Side-chain substitutions in a minibinder against a WD40 repeat protein

The target is a WD40 repeat domain-containing protein from Eubacteriales, and the sequence shown may be one domain of it. Its site combines a helical surface with neighboring strands and loops. All structures and binding outcomes here come from computation, not from measurement.

Target sequence: MMNCIEMMDAFNSIQGWKVVTGFSVGGFEWLAFSKKDSSKMLIISSQKITEIDCSTGMLEECDADYDEEALIAYSDSLPDEELSLAGLYGGQLRQETESARVEVITSENHITKAFFYSEGKQTLIFDNYGFYTCGFSYDGNYFVLADDGGIYILKRV

Starting binder, 90 residues: RDYDILVRVTPDEDGETAQLVFLVSFDDDDDDDAFVLRAFDVDIDEIPKFRIEFEYNGGDPLEFELIDVDPDAGEVTLLNLDTGEILVAR

Folding the sequences together gives this model.
Amino acid sequence: MMNCIEMMDAFNSIQGWKVVTGFSVGGFEWLAFSKKDSSKMLIISSQKITEIDCSTGMLEECDADYDEEALIAYSDSLPDEELSLAGLYGGQLRQETESARVEVITSENHITKAFFYSEGKQTLIFDNYGFYTCGFSYDGNYFVLADDGGIYILKRV
Amino acid sequence: RDYDILVRVTPDEDGETAQLVFLVSFDDDDDDDAFVLRAFDVDIDEIPKFRIEFEYNGGDPLEFELIDVDPDAGEVTLLNLDTGEILVAR
Repeated sequence: MMNCIEMMDAFNSIQGWKVVTGFSVGGFEWLAFSKKDSSKMLIISSQKITEIDCSTGMLEECDADYDEEALIAYSDSLPDEELSLAGLYGGQLRQETESARVEVITSENHITKAFFYSEGKQTLIFDNYGFYTCGFSYDGNYFVLADDGGIYILKRV
Repeated sequence: RDYDILVRVTPDEDGETAQLVFLVSFDDDDDDDAFVLRAFDVDIDEIPKFRIEFEYNGGDPLEFELIDVDPDAGEVTLLNLDTGEILVAR
């Protein structure tokens, strides 16, 4: 089982990528990257809705209307955009870019392993219970992983 | 409130700058722990005096001033702005 220290060390070992931020999210439900600005991502939890700038890690509380059946959100901080949701209960983020991919395998006992592939190397970045989702921004420059402990964001360098 | 700070110091090839990655864990209760992970790029030769905020969901932020980076030891020195304590993290 990998704890958050081991995950941080794994993320730091990935050549071509750097950690931006990570943090606990109480009541995590959904996230969504913007297509119009791939550095921006919406985070929906039972406690609040937040926009993050993935390039800096800066957070701003916001409002959004979202439809869990259609997997769509509309955010006042990202206007004129239909945001596609991903989370524990549906949706999927981009799993492969031109330069990197992630492979997620969940066993019958609900332990999930996630493997990050970049520059011909495989890195185990998650090995635990409580996996929710992971994947890349639309431009491929950001990667997010969400579990029951929180969210981790990497950027391509 | 109880917390732990870890840091990873990664200098660049020339040794002029470094990336600092902090992991702050909050371990105050019987409930689930919280964490904050933040990354900064710094100039090792001229450490900027800047505030580092570690905010976690539902809690007050911890505020520190970065006062030194020792890349050979993999350590940083922080001033806790709330208590005045000096901490060495690694």

The target's helical surface includes Cys4, Ile5, Met8, Asp9 and Asn12. Beside it lies a strand running from Lys18 to Ser24, with Gly150 and Tyr152 close by. The binder presents three strands: the first carries Leu6 and Arg8, the second Gln19, Val21 and Leu23, and the third Phe35 and Leu37. Each variant is made from, and compared with, the current lead, initially the starting binder.

Variant 1. Methionine in place of Leu37, on the binder's third strand, gives a better predicted binder. Like leucine, it packs against target Met8, Val19, Gly22 and Tyr152 and makes backbone hydrogen bonds to Thr21 and Gly22, although packing on Thr21 is lost. Binder Leu6, Phe35 and Ala39 gain contacts with target Met8, Cys4 and Val19, respectively. The flexible, unbranched side chain may let its neighbors settle more closely. This variant becomes the current lead.

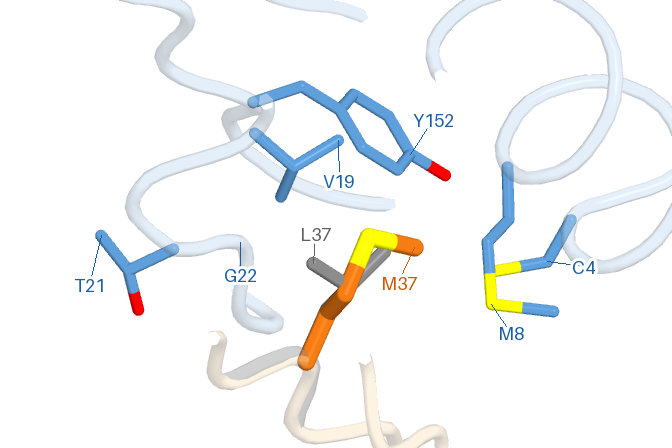
Methionine in place of Leu37 near target Met8, Val19, Gly22 and Tyr152, with the old side chain gray, the new one orange and target residues blue. In every panel, a dashed line is a polar contact in that particular model; the text goes by what most predictions agree on, which may be fewer bonds.

Variant 2. Leucine in place of Phe35, also on the third strand, is predicted to destabilize the complex severely. The phenylalanine lies against target Cys4, Gly22, Phe23, Ser24, Gly150 and Tyr152. Leucine keeps the backbone hydrogen bonds to Ser24 but packs only on Cys4. Hydrophobicity alone seems insufficient: a broad ring can probably cover the surface left open by the target's glycines, whereas leucine cannot. The lead keeps Phe35.

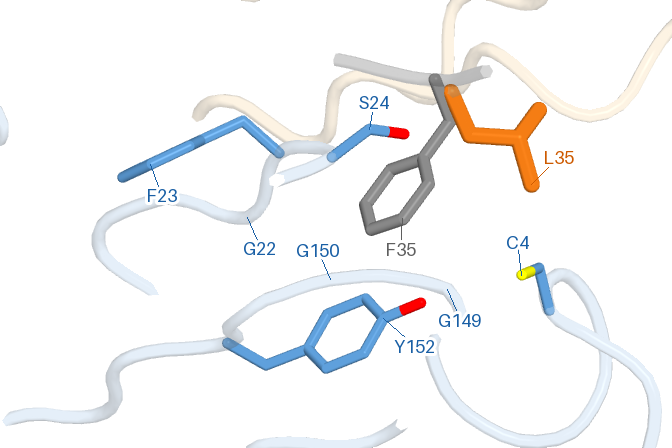
Leucine in place of Phe35, with target Cys4, Gly22, Phe23, Ser24, Gly150 and Tyr152.

Variant 3. Glutamine in place of Thr10, on the first strand, leaves predicted binding about the same. Threonine has no steady target contact, while the longer glutamine reaches target Asn12, and binder Gln19 gains a hydrogen bond to the backbone of target Val19. Such polar contacts may only repay the cost of displacing water. The substitution is not retained.

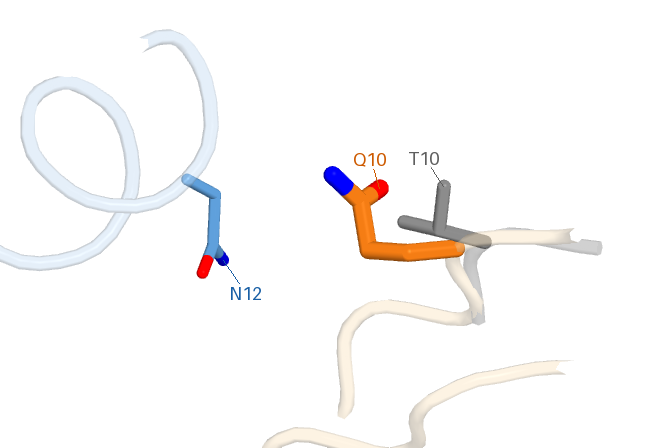
Glutamine in place of Thr10, beside target Asn12.

Variant 4. Glutamate in place of Ala34, alanine in place of Phe35 and methionine in place of Val36, all on the third strand, give a far poorer predicted binder. Position 34 still only grazes target Ser24. Ala35 loses the ring's packing and the hydrogen bonds to Ser24, while Met36 now packs on target Phe23. Binder Met37 trades target Gly22 for Phe11, and Leu6 loses target Met8. Given variant 2, the missing ring is a likely cause, though the other substitutions may contribute. The lead is unchanged.

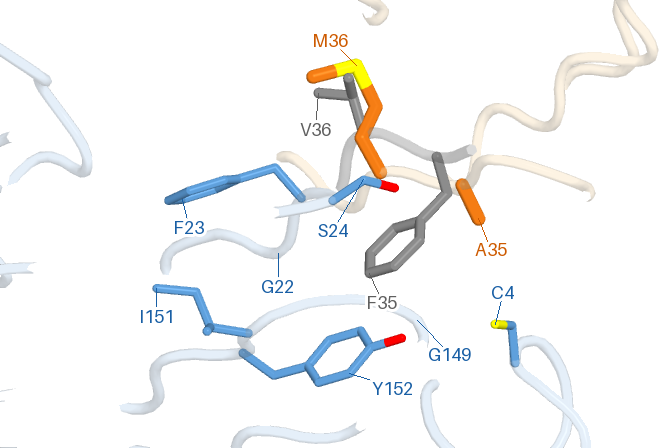
Alanine in place of Phe35 and methionine in place of Val36, with target Cys4, Gly22, Phe23, Ser24 and Tyr152.

Variant 5. Asparagine in place of Arg8, leucine in place of Gln19 and leucine in place of Met37, one on each strand, are together computed to be strongly unfavorable. Arg8 packs on target Met8 and forms a salt bridge with Asp9; the short, neutral asparagine instead touches Asn12. Leu19 preserves the contact with target Lys18. Leu37 regains target Thr21 but lacks Tyr152, and binder Leu6 loses target Met8. Losing the charge pair and reversing variant 1 could both matter, but their shares cannot be separated. None is kept.

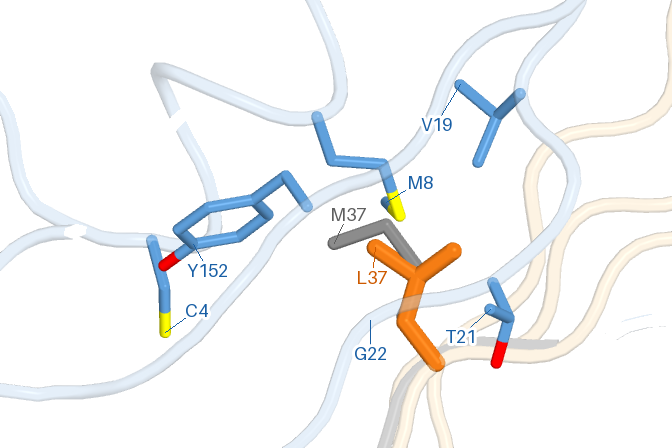
Leucine in place of Met37, with target Met8, Val19, Thr21, Gly22 and Tyr152.

Variant 6. With valine in place of Leu6, tyrosine in place of Asp27 and valine in place of Ile47, the design is expected to be a stronger binder. On the first strand, the smaller Val6 keeps target Ile5 but gives up Met8. Positions 27, on the second strand, and 47, in a loop, have no steady target contact before or after. Binder Ala39 loses its packing on target Val19 and a backbone hydrogen bond with Val20. These contacts do not explain the gain, and no single substitution can be credited. All three join Met37 in the current lead.

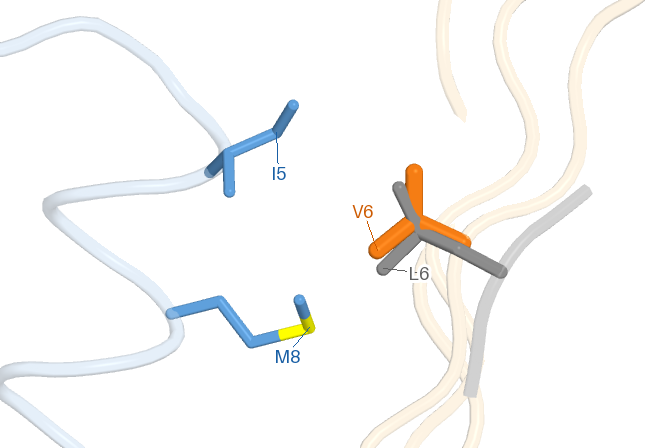
Valine in place of Leu6, with target Ile5 and Met8.

Variant 7. Asparagine in place of Gln19, on the second strand, is expected to hurt binding greatly. Glutamine packs against target Lys18, but the variant cannot be placed reliably on the target, so its contacts are unknown. Asparagine has the same amide on a chain one carbon shorter, which suggests that reach or shape matters here. The modest original contact does not explain so large an effect. Gln19 stays.

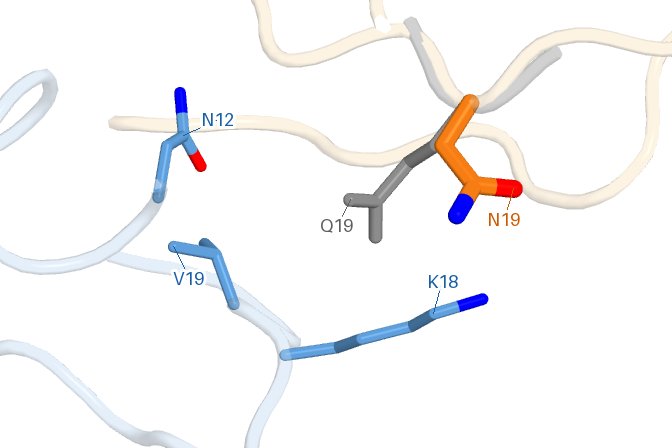
Asparagine in place of Gln19, laid onto the earlier design's pose, with target Asn12, Lys18 and Val19.

Variant 8. Glutamine in place of Thr10, glutamine in place of Arg38 and aspartate in place of Asn57 are computed to be roughly neutral. Gln10 packs on and hydrogen-bonds to target Asn12, while third-strand position 38 remains marginal near target Val20. In a binder loop, Asp57 exchanges asparagine's hydrogen bond to target Gln47 for a salt bridge with Lys48. Binder Gln19 and Ala39 gain hydrogen bonds to the backbone of target Val19 and Val20. These added polar contacts bring no net predicted benefit, and the lead stands.

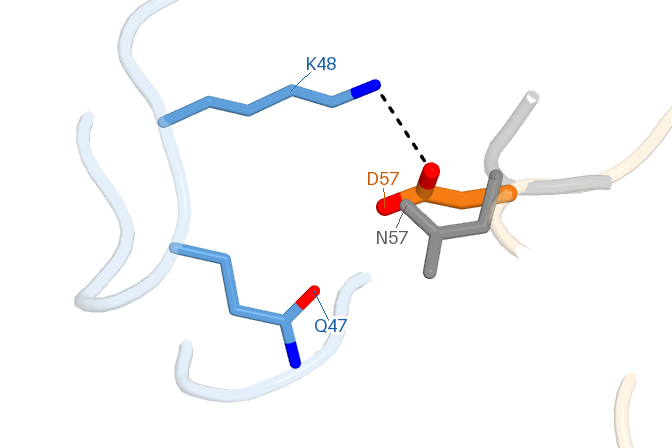
Aspartate in place of Asn57, with target Gln47 and Lys48.

Variant 9. Alanine in place of Asp14 makes no appreciable difference to predicted binding. Neither side chain at this loop position contacts the target steadily, which probably explains why the negative charge is dispensable. The substitution is not carried forward.

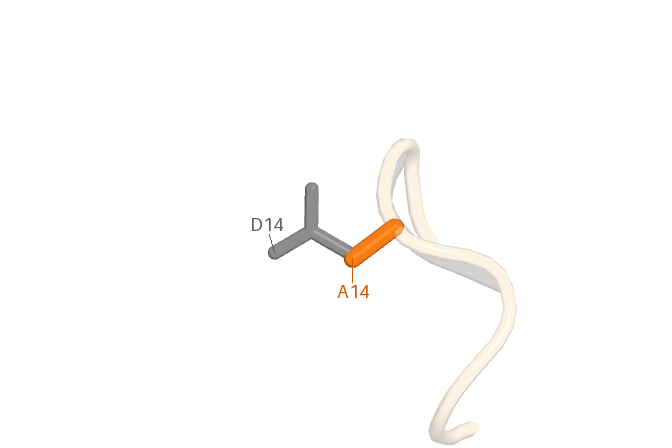
Alanine in place of Asp14, with no target residue close enough to be drawn.

Variant 10. Glutamine in place of Thr10, asparagine in place of Gln19 and proline in place of Asp33 yield a much poorer predicted binder. In the lead, Thr10 has no steady partner, Gln19 rests on target Lys18, and loop residue Asp33 only brushes target Ser24. No dependable binding arrangement emerges for the variant. Asn19 alone has this effect in variant 7 and may suffice here, leaving the influence of the rigid proline unknown. The set is discarded.

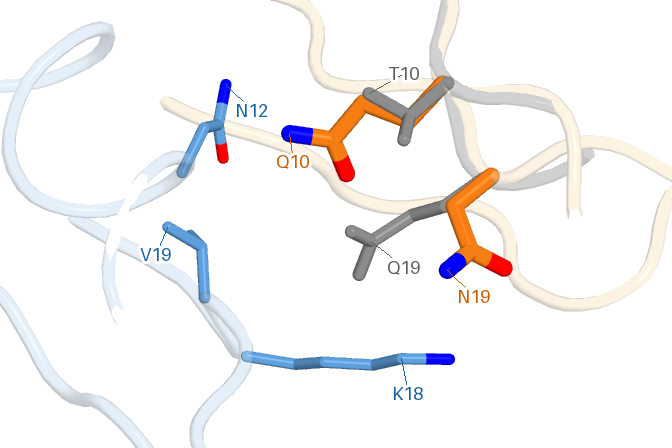
Asparagine in place of Gln19 and glutamine in place of Thr10, laid onto the earlier design's pose, with target Asn12, Lys18 and Val19.

Variant 11. Glutamine in place of Arg38, arginine in place of Tyr56 and aspartate in place of Asn57 are expected neither to help nor to hurt. Gln38 turns a faint contact into a hydrogen bond with target Thr21, and binder Ala39 regains target Val19 and Val20. In the loop, Arg56 loses tyrosine's packing on target Ser24, and Asp57 gives up the hydrogen bond to target Gln47, only skimming it and Lys48. The gains and losses may cancel, or all may be small. The lead remains as it was.

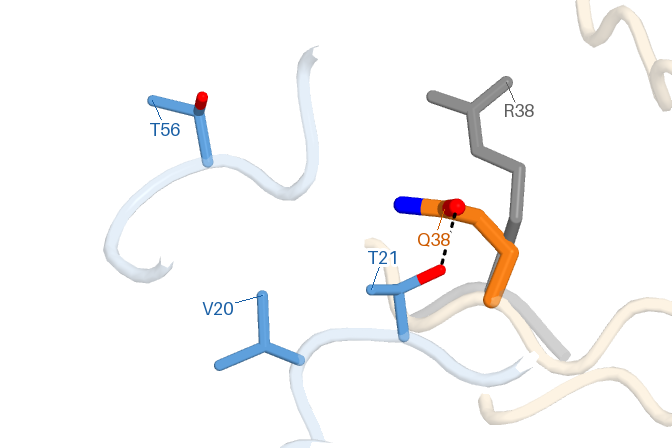
Glutamine in place of Arg38, with target Val20, Thr21 and Thr56.

Variant 12. Glutamine in place of Thr10, now tested alone on the current lead, leaves the predicted stability of the complex essentially unchanged. As in variant 3, it reaches target Asn12 where threonine does not, and binder Gln19 hydrogen-bonds to the backbone of target Val19. These contacts recur but appear to be worth little, and Thr10 is kept.

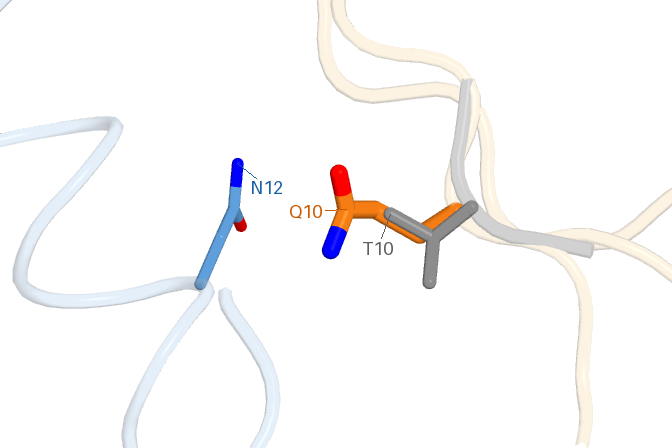
Glutamine in place of Thr10, next to target Asn12.

Variant 13. Phenylalanine in place of Val6, aspartate in place of Gln19 and threonine in place of Asp33 are predicted to destabilize the complex greatly. The original residues meet target Ile5, Lys18 and, faintly, Ser24, whereas the variant's placement is too uncertain to assign contacts. Aspartate could in principle pair with Lys18, but it is as short as asparagine, and the bulky Phe6 might also crowd the target helix. Neither possibility is isolated, and the lead is retained.

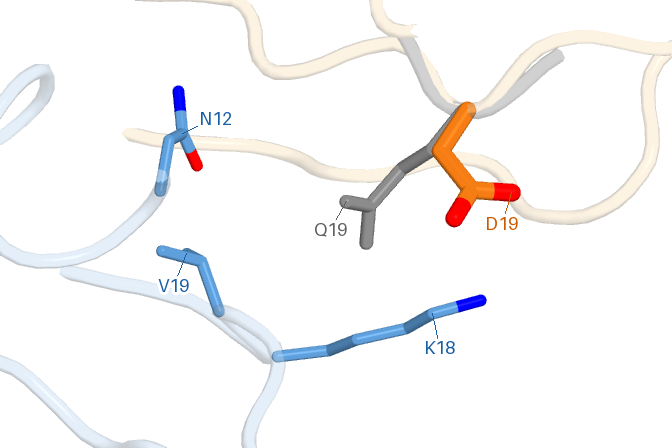
Aspartate in place of Gln19, laid onto the earlier design's pose, with target Asn12, Lys18 and Val19.

Variant 14. Arginine in place of Gly59 gives an equally good predicted binder, or nearly so. This loop position has no steady target contact with either residue, so the added bulk and charge probably face solvent. It is not adopted.

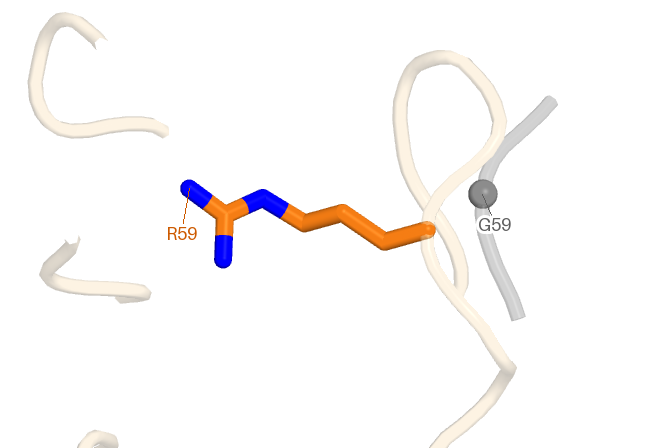
Arginine in place of Gly59, with no target residue near enough to be drawn.

Variant 15. Alanine in place of Arg8, on the first strand, is computed to be unfavorable. Arginine packs on target Met8 and Asp9 and forms a salt bridge with the latter, while alanine only grazes Met8 and Asn12. This isolated substitution suggests that the long, positively charged side chain is useful against the helix, consistent with variant 5, although it does not separate charge from packing. Arg8 is kept.

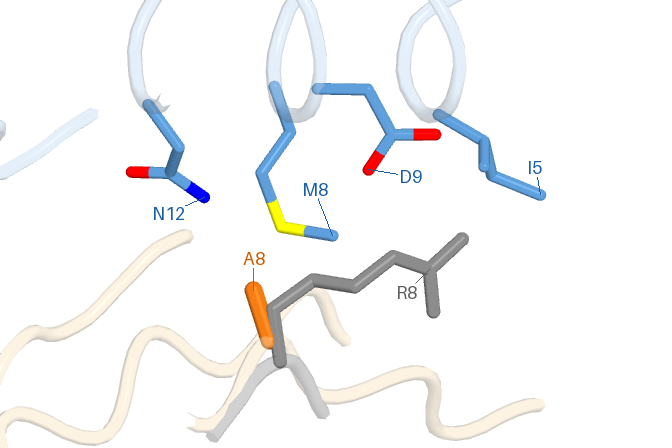
Alanine in place of Arg8, with target Ile5, Met8, Asp9 and Asn12.

Variant 16. Arginine in place of Tyr56 has little effect on predicted binding. The loop tyrosine packs on target Ser24, and arginine finds no steady partner. As variant 11 also suggests, this aromatic contact appears to contribute much less than that of binder Phe35. The lead does not change.

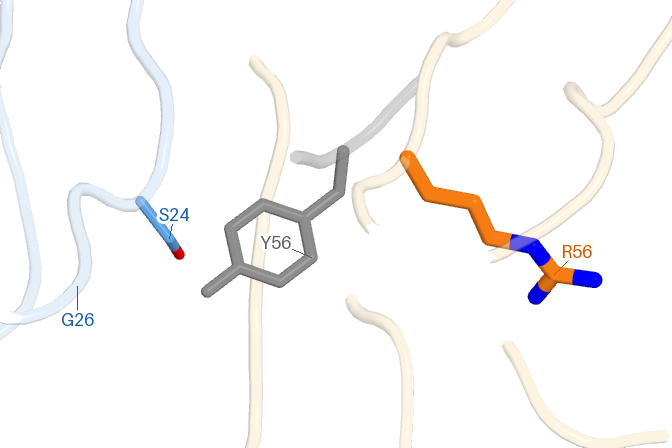
Arginine in place of Tyr56, with target Ser24 and Gly26.

Variant 17. With isoleucine in place of Arg8, aspartate in place of Gln19 and leucine in place of Arg38, the design is expected to be a far weaker binder. The lead's residues engage target Met8 and Asp9, Lys18, and marginally Val20 and Thr21; the variant has no trustworthy modelled position. Isoleucine cannot form the salt bridge and aspartate shortens position 19, so both are plausible contributors. None is carried forward.

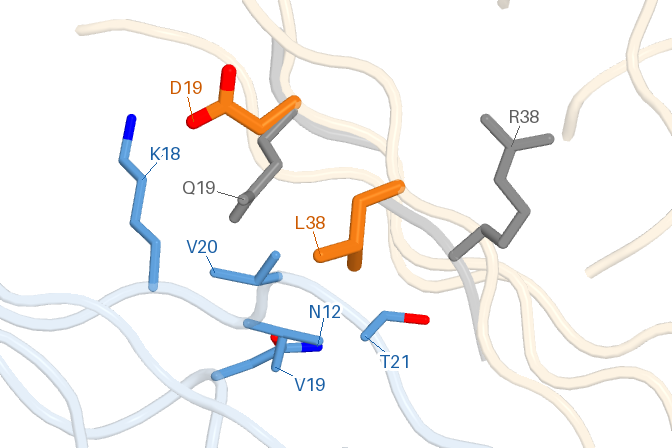
Leucine in place of Arg38 and aspartate in place of Gln19, laid onto the earlier design's pose, with target Lys18, Val19, Val20 and Thr21.

Variant 18. Glutamate in place of Gln19, phenylalanine in place of Leu23 and leucine in place of Phe35 are expected to hurt severely. In the lead, Gln19 meets target Lys18, second-strand Leu23 fits against target Cys4, Ile5 and Met8, and Phe35 covers the patch around target Gly22 and Tyr152. The variant's contacts cannot be assigned with confidence. Leu35 alone is strongly unfavorable in the predictions, so little can be concluded about Glu19 or Phe23. The lead stays.

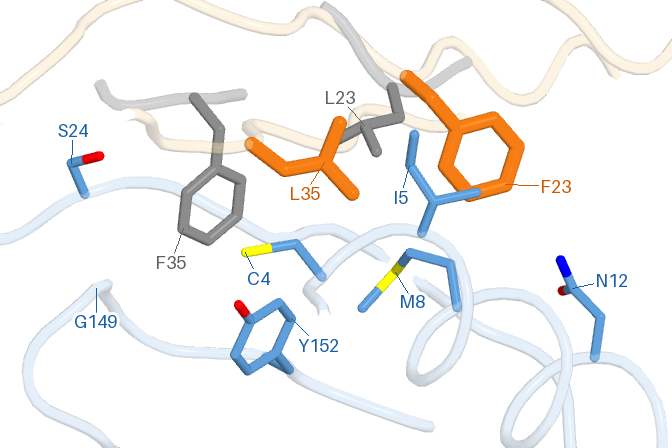
Leucine in place of Phe35 and phenylalanine in place of Leu23, with target Cys4, Ile5, Met8, Ser24 and Tyr152.

The best design overall is variant 6, which differs from the start by Val6, Tyr27, Met37 and Val47. It is a far better predicted binder than the starting design, and its interface is modelled with confidence.

Final binder: RDYDIVVRVTPDEDGETAQLVFLVSFYDDDDDDAFVMRAFDVDIDEVPKFRIEFEYNGGDPLEFELIDVDPDAGEVTLLNLDTGEILVAR

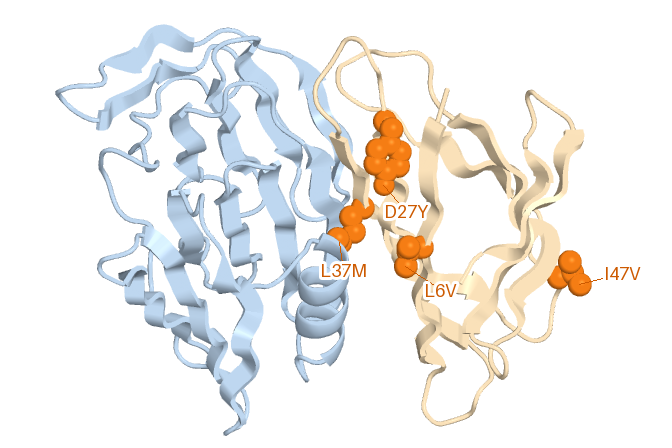
The whole final complex, with the target pale blue, the binder pale orange and side chains that differ from the start shown as orange spheres.

For this target, the predictions favor a binder strand that hydrogen-bonds through its backbone to target Thr21, Gly22 and Ser24 and carries two large nonpolar side chains. Binder position 35 is best served by the phenylalanine ring, spread over target Gly22, Gly150 and Tyr152. At position 37, methionine is preferred to leucine against target Met8, Val19 and Tyr152. Binder Val6, Val21 and Leu23 complete the nonpolar cover of the target helix, though their individual contributions are untested. The predictions also favor a long, positive arginine at binder position 8, opposite target Asp9, and glutamine at position 19, beside target Lys18.

They argue against shrinking Phe35, truncating Arg8 or replacing Gln19: every variant altered at position 19 is a much poorer predicted binder, although only asparagine is tested alone. Extra polar contacts from binder positions 10, 38 and 57 offer no clear predicted gain, and loop positions 14, 56 and 59 tolerate the substitutions tried.